Student: How can a small protein grip a site where acidic and basic side chains lie among hydrophobic ones, spread mostly over strands and loops? The target is the BP74 N-terminal domain-containing protein from Actinomadura, possibly just one domain of it.

Target sequence: MTPKTFFAGGAVALGLLLGSATSAIADTGAAPEDTQYVATFNVSGESYKVRLVDQDDIDQAEALLNGGSGPSIPNGKINWGVVDVNSPYQWSIDPNNFGFADATTEVCDGRPSYVDGPNWGAGYFCPWDAVITSLDPISH

Starting minibinder, 65 residues: SARRRRAALLHRRLARLRRRFKRAQEAGDAEEAERAKRELERTVRELIEVGAFEEDPDGRVRPAQ

Folding the sequences together gives this model.
């Protein structure tokens, strides 16, 4: 026998009220937070952050965070001198030139600290050992 | 098949070269890292040529299946 009272619809309706409670955000119009997230990746004990703006990338990041499979190498073009969400590094990943891959034709593997180092020669950063550790909406 | 056997050899070579590259990076040996990087890039190209990998316009690669 299914315990129907355990799943009373009131609890689900409170989710809508939570959306209504956050509708103060909607007073700013179409909020970017509905389309943008900050992904955090750990690479051999070093972390860096990427702003995700493409829904396919956000969906894959969420899948990976929850133990899913598929392309897992975060591969993105480096924006030198642009911190974006990637403090304390003096570089960031171009949110419009990012994707997950299984391999890359350019070898841009390494740790985040290597990107600022004297021997970094790649225009991309694509740490093959990267593990996503969080995915957070951008909100005000 | 011969193509499948070739792909398997290239996958093993890729794994060896990746370990070589990472060791060179950790050691700060920029010249060795560059040599390993060039061989890695060549090996990925060979895997695309034999049809084991597919490449998108941005150089991102996935297994062809």
């Amino acid at each position: 026998m299914t315990p129907k009272t355990f799943f009373a619809g009131g609890a689900v309706a409170l989710g809508l009220l939570l959306g209504s409670a956050t509708s103060a955000i909607a007073d700013t119009g179409a909020a970017p937070e509905d389309t943008q997230y900050v992904a955090t990746f750990n690479v051999s004990g070093e972390s860096y952050k990427v702003r995700l703006v493409d829904q396919d990338d956000i969906d894959q990041a969420e899948a990976l965070l929850n133990g899913g499979s598929g392309p897992s190498i975060p591969n993105g073009k480096i924006n030198w001198g642009v911190v974006d969400v990637n403090s304390p590094y003096q570089w960031s990943i171009d949110p419009n030139n990012f994707g997950f891959a299984d391999a890359t034709t350019e070898v841009c593997d390494g740790r985040p600290s290597y990107v600022d180092g004297p021997n970094w020669g790649a225009g991309y950063f694509c740490p093959w050992d990267a593990v996503i550790t969080s995915l957070d909406p951008i909100s005000h | 098949s011969a193509r499948r056997r070739r792909a398997a050899l290239l996958h093993r070579r890729l794994a060896r070269l990746r370990r070589r590259f990472k060791r060179a990076q950790e050691a700060g040996d920029a010249e060795e890292a560059e040599r390993a990087k060039r061989e890695l890039e060549r090996t990925v190209r060979e895997l695309i040529e034999v049809g084991a990998f597919e490449e998108d316009p941005d150089g991102r690669v996935r297994p062809a299946q």

Tutor: The binder meets that mixed surface with two helices, two strands and a loop. Every structure and binding outcome here is computed, not measured.

Student: What does K22V do in the binder's first helix?

Tutor: It is expected to hurt. The lysine forms a salt bridge with target D129, which valine cannot make, and the variant has no reliable placement on the target. K22 stays.

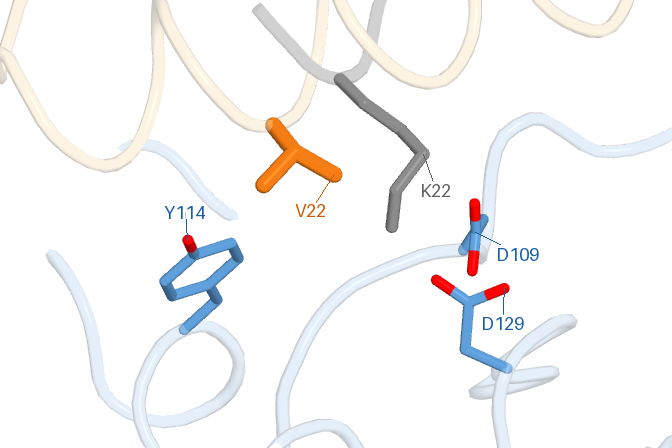
K22V near target D109, Y114 and D129, with the old side chain gray, the new one orange and target residues blue. Throughout, dashed lines are the polar contacts of just the one model drawn; some don't hold up in repeat predictions, and the text doesn't count them.

Student: And R45L, in the second helix?

Tutor: This is also expected to hurt, so it is dropped. Arginine rests against target T105; with leucine, the complex is too uncertain to explain the loss.

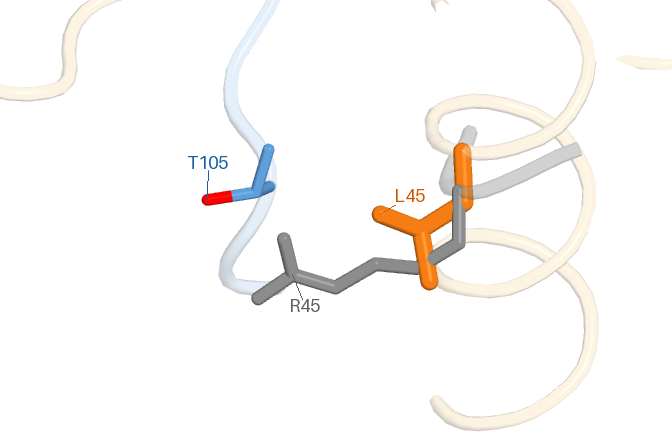
R45L beside target T105.

Student: What about K22R and E26D together, in the first helix?

Tutor: The pair is expected to help greatly, and both carry forward. R22 keeps the salt bridge to target D129, adds one to D109, and hydrogen-bonds to S44 and the G110 backbone, despite the target's positive R111 nearby. D26 retains glutamate's bridge to R111 and adds a hydrogen bond to target Y114. Arginine's broad guanidinium group can serve several partners, but this step cannot divide the credit.

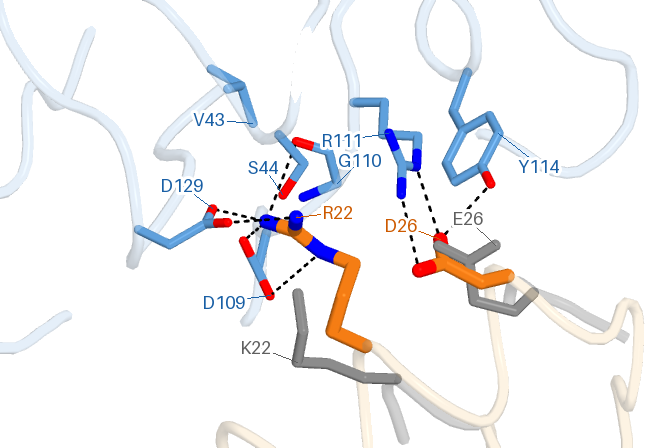
K22R and E26D with target S44, D109, G110, R111, Y114 and D129.

Student: How does V61A fare in the second strand?

Tutor: It is expected to help and is kept. Alanine preserves the backbone hydrogen bonds to target D102 and A103 and still touches A103, though it loses T104. Binder V44 now reaches A103 too, so the smaller side chain may allow a closer fit.

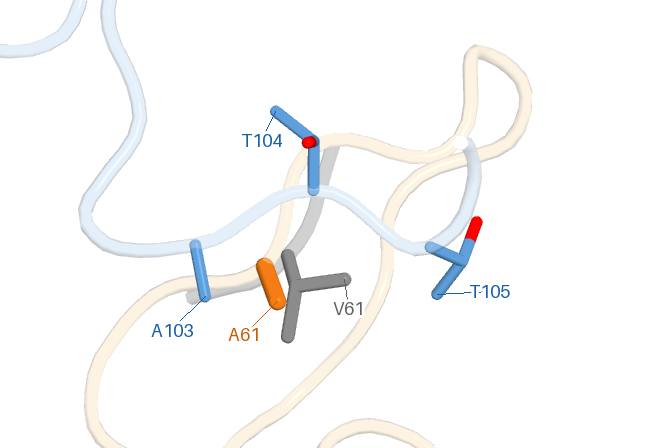
V61A with target A103, T104 and T105.

Student: Next door, what about R62K?

Tutor: Little change is expected, and R62 stays. A hydrogen bond to the target's F100 backbone gives way to contact with P71, perhaps an even trade.

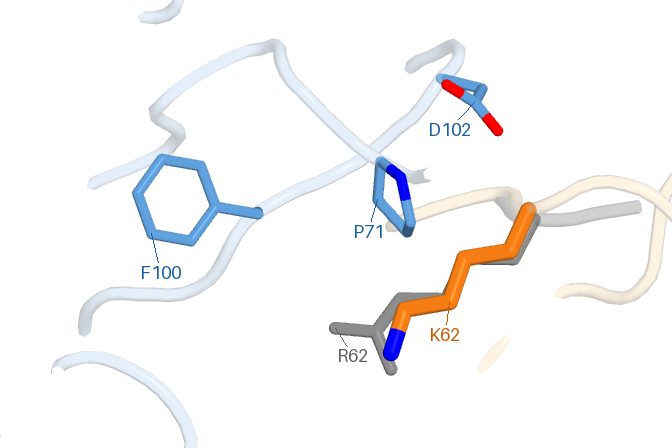
R62K with target P71, F100 and D102.

Student: Back in the first helix, R22Q?

Tutor: That is expected to hurt badly, so arginine remains. Neutral glutamine only grazes target D109 and D129, giving up both salt bridges and the hydrogen bond to S44. This acidic pair seems to favor a positive partner.

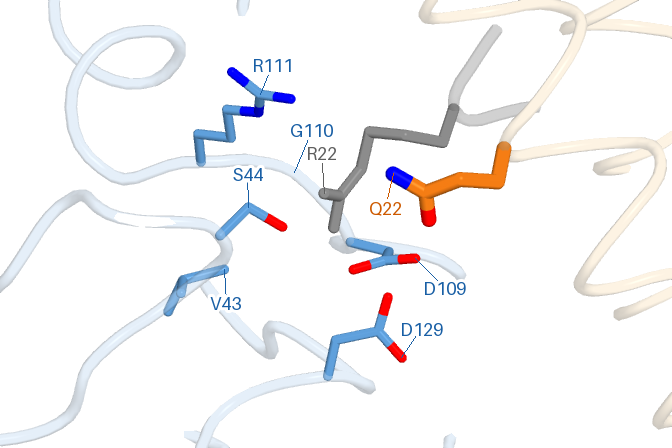
R22Q with target S44, D109, R111 and D129.

Student: What does E41I do in the second helix?

Tutor: It is expected to hurt severely and is discarded. Glutamate lies against target V107 and hydrogen-bonds to its backbone. Isoleucine's side chain cannot hydrogen-bond, but without a dependable pose that explanation is tentative.

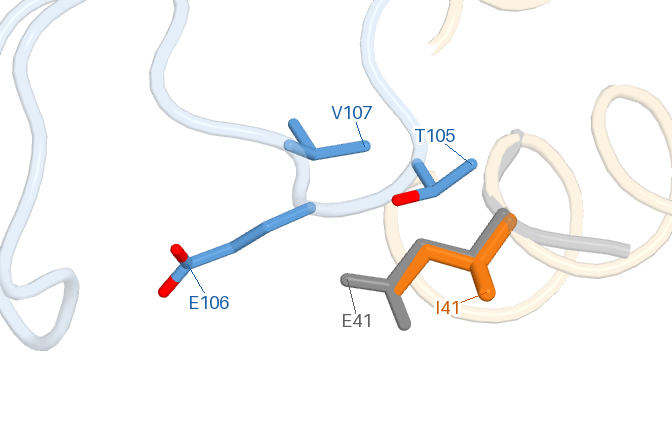
E41I laid onto the earlier design's pose, with target T105, E106 and V107.

Student: And A30V, earlier in that helix?

Tutor: This mutation is expected to help, and it joins the best design so far. Alanine has no consistent target contact, and valine merely brushes target N119, too little to explain the gain.

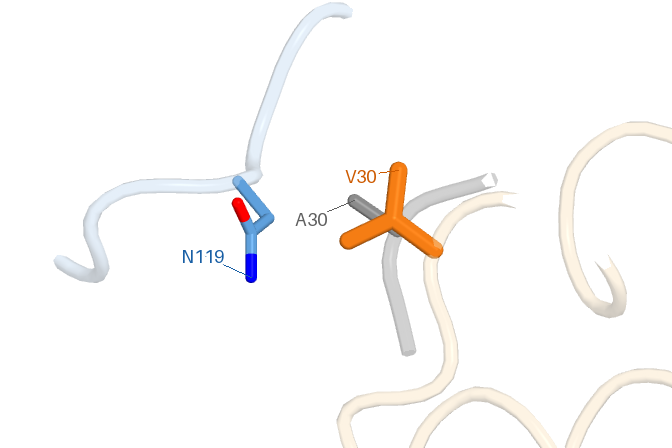
A30V near target N119.

Student: What happens with E55Y in the first strand?

Tutor: It is expected to hurt a great deal, so E55 stays. Glutamate touches and hydrogen-bonds to target T105, whereas tyrosine finds no lasting partner. Binder V44 also loses target A103, and binder R60 loses its contacts with F98 and the N97 backbone. The bulky ring may disturb how the strands sit.

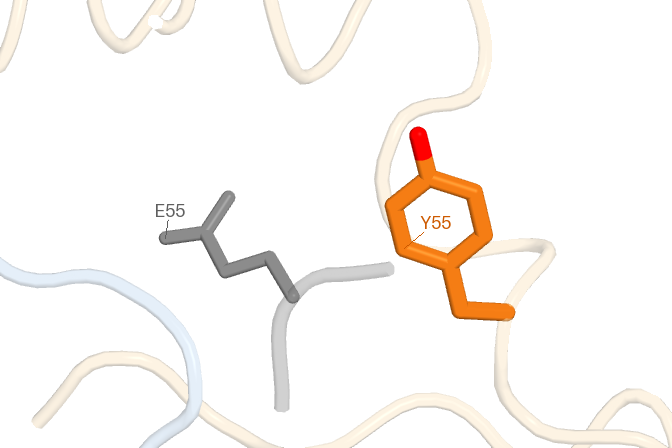
E55Y with the old binder laid onto the new pose and no target residue near enough to draw.

Student: Suppose R22L and E41D come together, one in each helix?

Tutor: Together they are expected to hurt sharply, and neither is kept. Leucine cannot reproduce arginine's bridges to target D109 and D129, while aspartate shortens the side chain that meets V107. No trustworthy pose emerges, and neither mutation can be blamed alone.

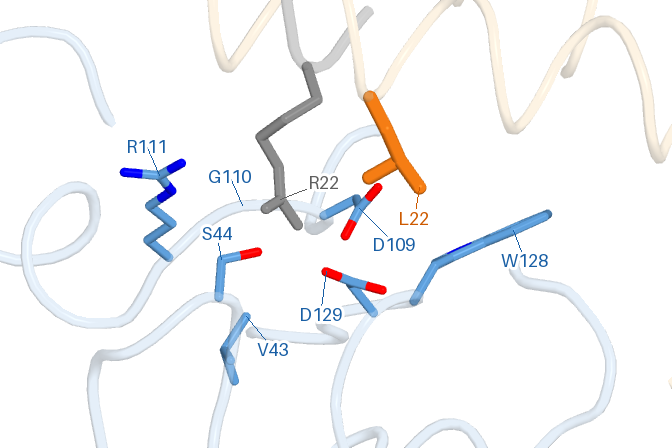
R22L with target S44, D109, R111, W128 and D129.

Student: How about L40I in the second helix, with the reversal A61V?

Tutor: This step is expected to hurt, so L40 and A61 remain. Leucine touches target V107 and W128, but isoleucine reaches only V107. V61 regains target T104, while binder F53 loses D102. The result fits the earlier preference for alanine, though isoleucine may contribute.

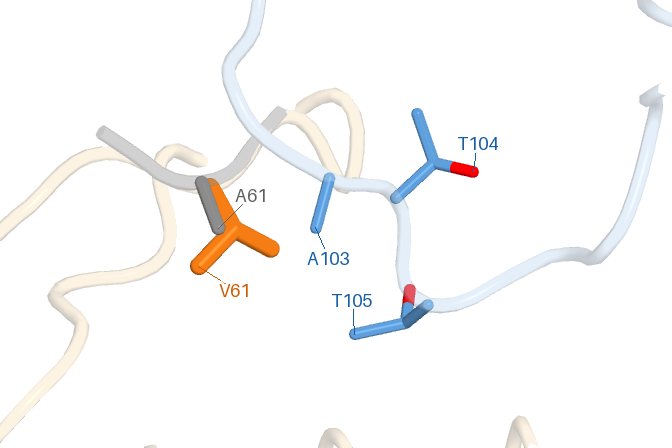
A61V with target A103, T104 and T105.

Student: What about G59S, in the loop between the strands?

Tutor: Serine is expected to hurt greatly, and glycine stays. The glycine backbone hydrogen-bonds to target T105. With serine that contact disappears, the pose shifts, and binder V44, F53 and E55 lose contacts too. The turn may need backbone angles that glycine adopts more easily.

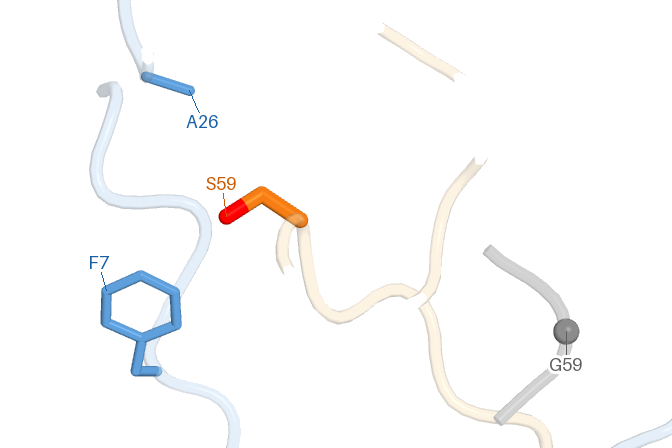
G59S with the old binder laid onto the new pose, showing target F7 and A26.

Student: Returning to the second helix, E41L?

Tutor: It is expected to hurt badly and is dropped. Leucine keeps glutamate's contact with target V107 and adds E106, although binder R60 loses a bond to the N97 backbone. The local contacts don't explain so large a loss, but together with E41I it suggests that hydrophobic bulk cannot replace glutamate.

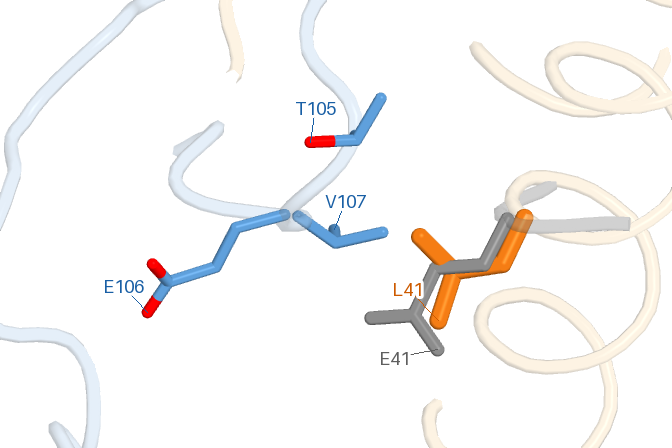
E41L with target T105, E106 and V107.

Student: And R60N in the second strand?

Tutor: That is expected to hurt, so R60 stays. Arginine hydrogen-bonds to target N75 and N97 and stretches across F98, G99 and A101. Asparagine keeps only a bond to N75 and contact with A101, probably for lack of reach.

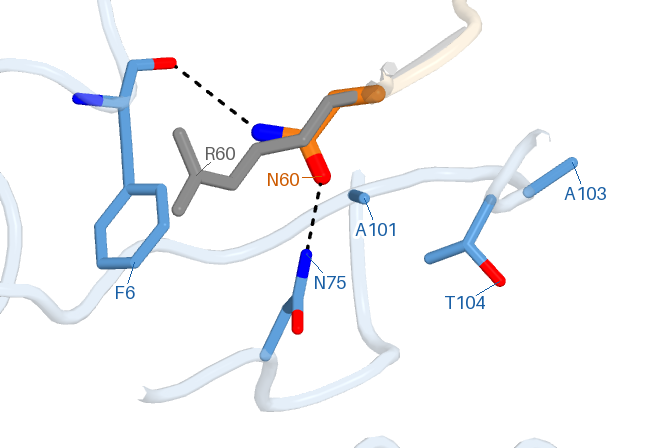
R60N with the old binder laid onto the new pose, showing target N75, A101, A103 and T104.

Student: What does I48V do in the second helix?

Tutor: The mutation is expected to hurt and is set aside. Isoleucine just skims target T105, and valine has no persistent contact. So faint a difference leaves the cause unclear.

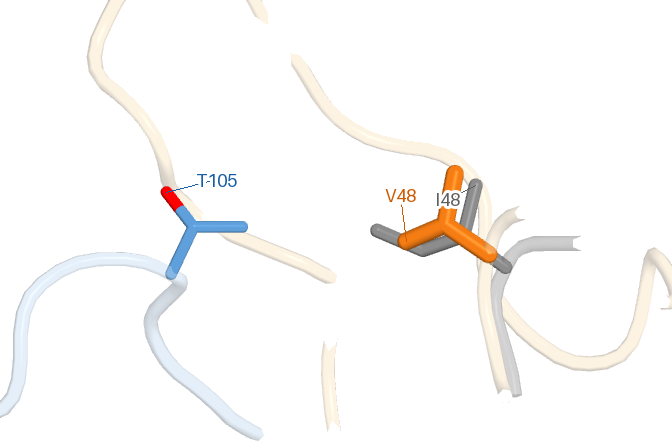
I48V near target T105.

Student: How does P63L fare in the second strand?

Tutor: It is expected to help and carries forward. Leucine still lies against target D102 and adds a hydrogen bond to it through the binder's backbone, plausibly using the amide hydrogen that proline lacks. The gain comes even though binder F53 loses D102 and binder E55 loses T105.

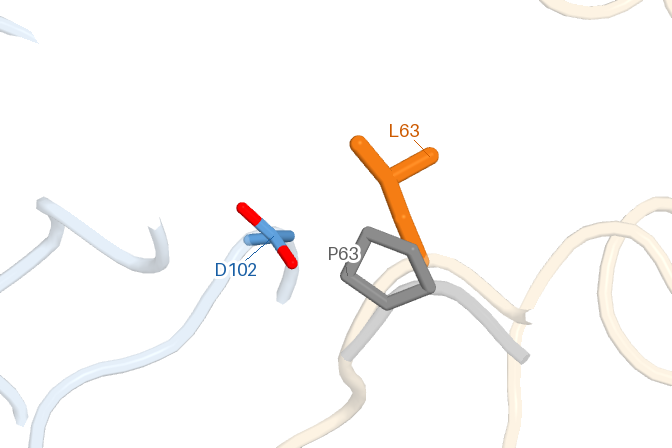
P63L beside target D102.

Student: Beside it, R62Y?

Tutor: It is expected to make no real difference, so R62 remains. Arginine now hardly meets target D102, whereas tyrosine covers P71, F100 and A101 and hydrogen-bonds to the F100 backbone. More contacts need not mean stronger predicted binding.

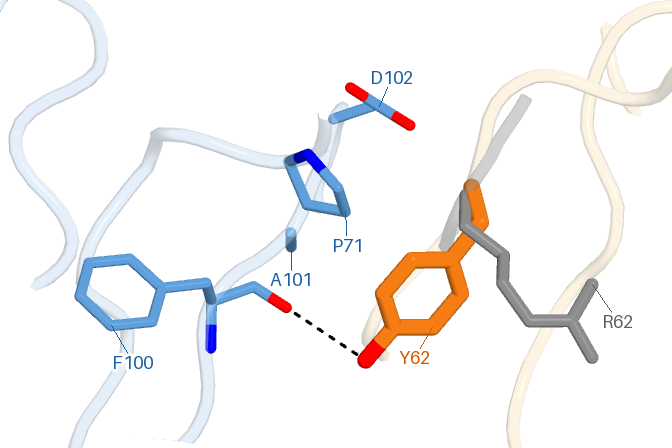
R62Y with target P71, F100, A101 and D102.

Student: What about R22N in the first helix?

Tutor: Asparagine is expected to hurt and is not kept. The bridges to target D109 and D129 fade to glancing contacts, and the bond to S44 goes. As with glutamine, lost charge and reach are the likely causes.

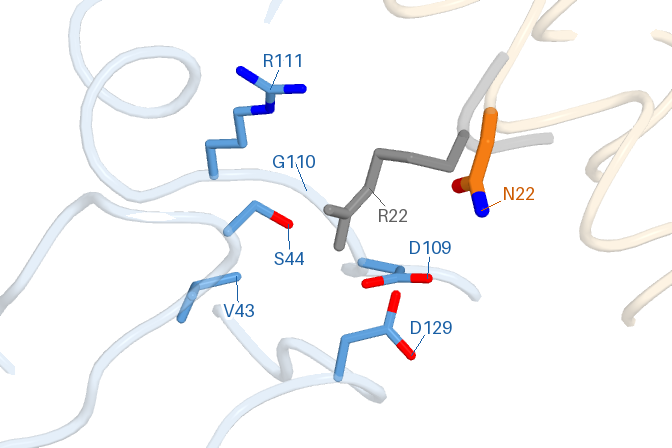
R22N with target S44, D109, R111 and D129.

Student: And L40V in the second helix?

Tutor: This is expected to help, giving a new best design so far. Leucine at this stage touches only target V107, while valine meets W128 too. Binder F21 gains contact with W128 as binder L14 loses it, and binder R18 and R60 gain bonds to the target backbone at D102 and N75, respectively. A smaller side chain may let the helices settle differently.

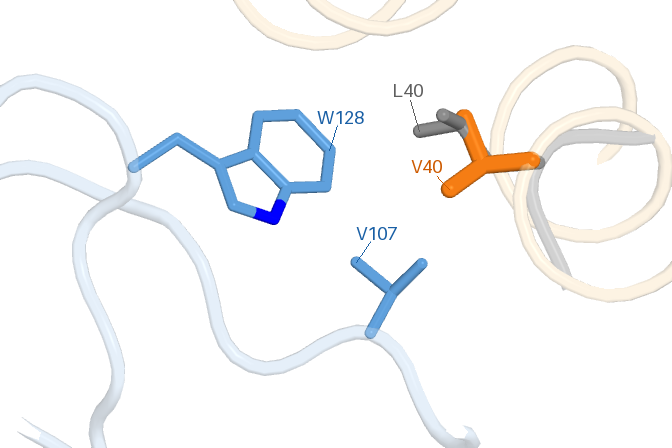
L40V with target V107 and W128.

Student: Which design comes out best overall?

Tutor: The one carrying K22R, E26D, A30V, L40V, V61A and P63L. Together these are expected to help greatly over the start, and the interface is predicted with confidence.

Final sequence: SARRRRAALLHRRLARLRRRFRRAQDAGDVEEAERAKREVERTVRELIEVGAFEEDPDGRARLAQ

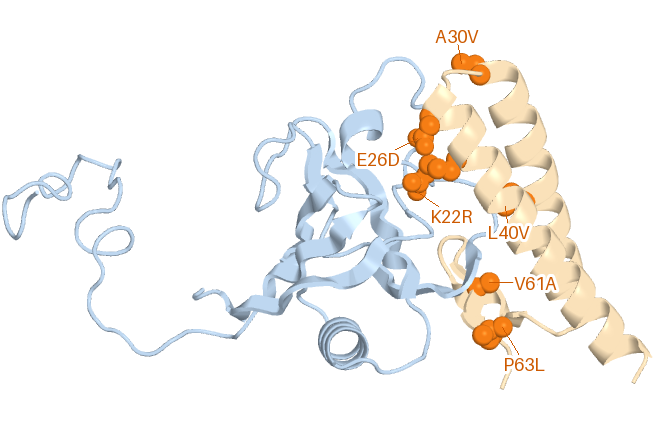
The whole final complex, with the target pale blue, the binder pale orange and side chains that differ from the start as orange spheres.

Student: So what does this target want from a binder?

Tutor: The predictions favor complementary charges on the first helix: arginine at 22 for target D109 and D129, accompanied by aspartate at 26 for target R111 and Y114. Around target V107 and W128, the favored design places aromatic F21 and compact V40, with glutamate at 41 beside V107. Valine at binder position 30 is preferred for unclear reasons.

Along target D102 to T105, the predictions favor backbone hydrogen bonding, with glycine at binder position 59, small alanine at 61 and leucine over proline at 63. A long arginine at 60 reaches target N75, while binder position 62 tolerates lysine or tyrosine.

They disfavor neutral residues at binder position 22, hydrophobic replacements at 41, leucine at 45, tyrosine at 55, serine at 59, and shorter side chains at 48 or 60.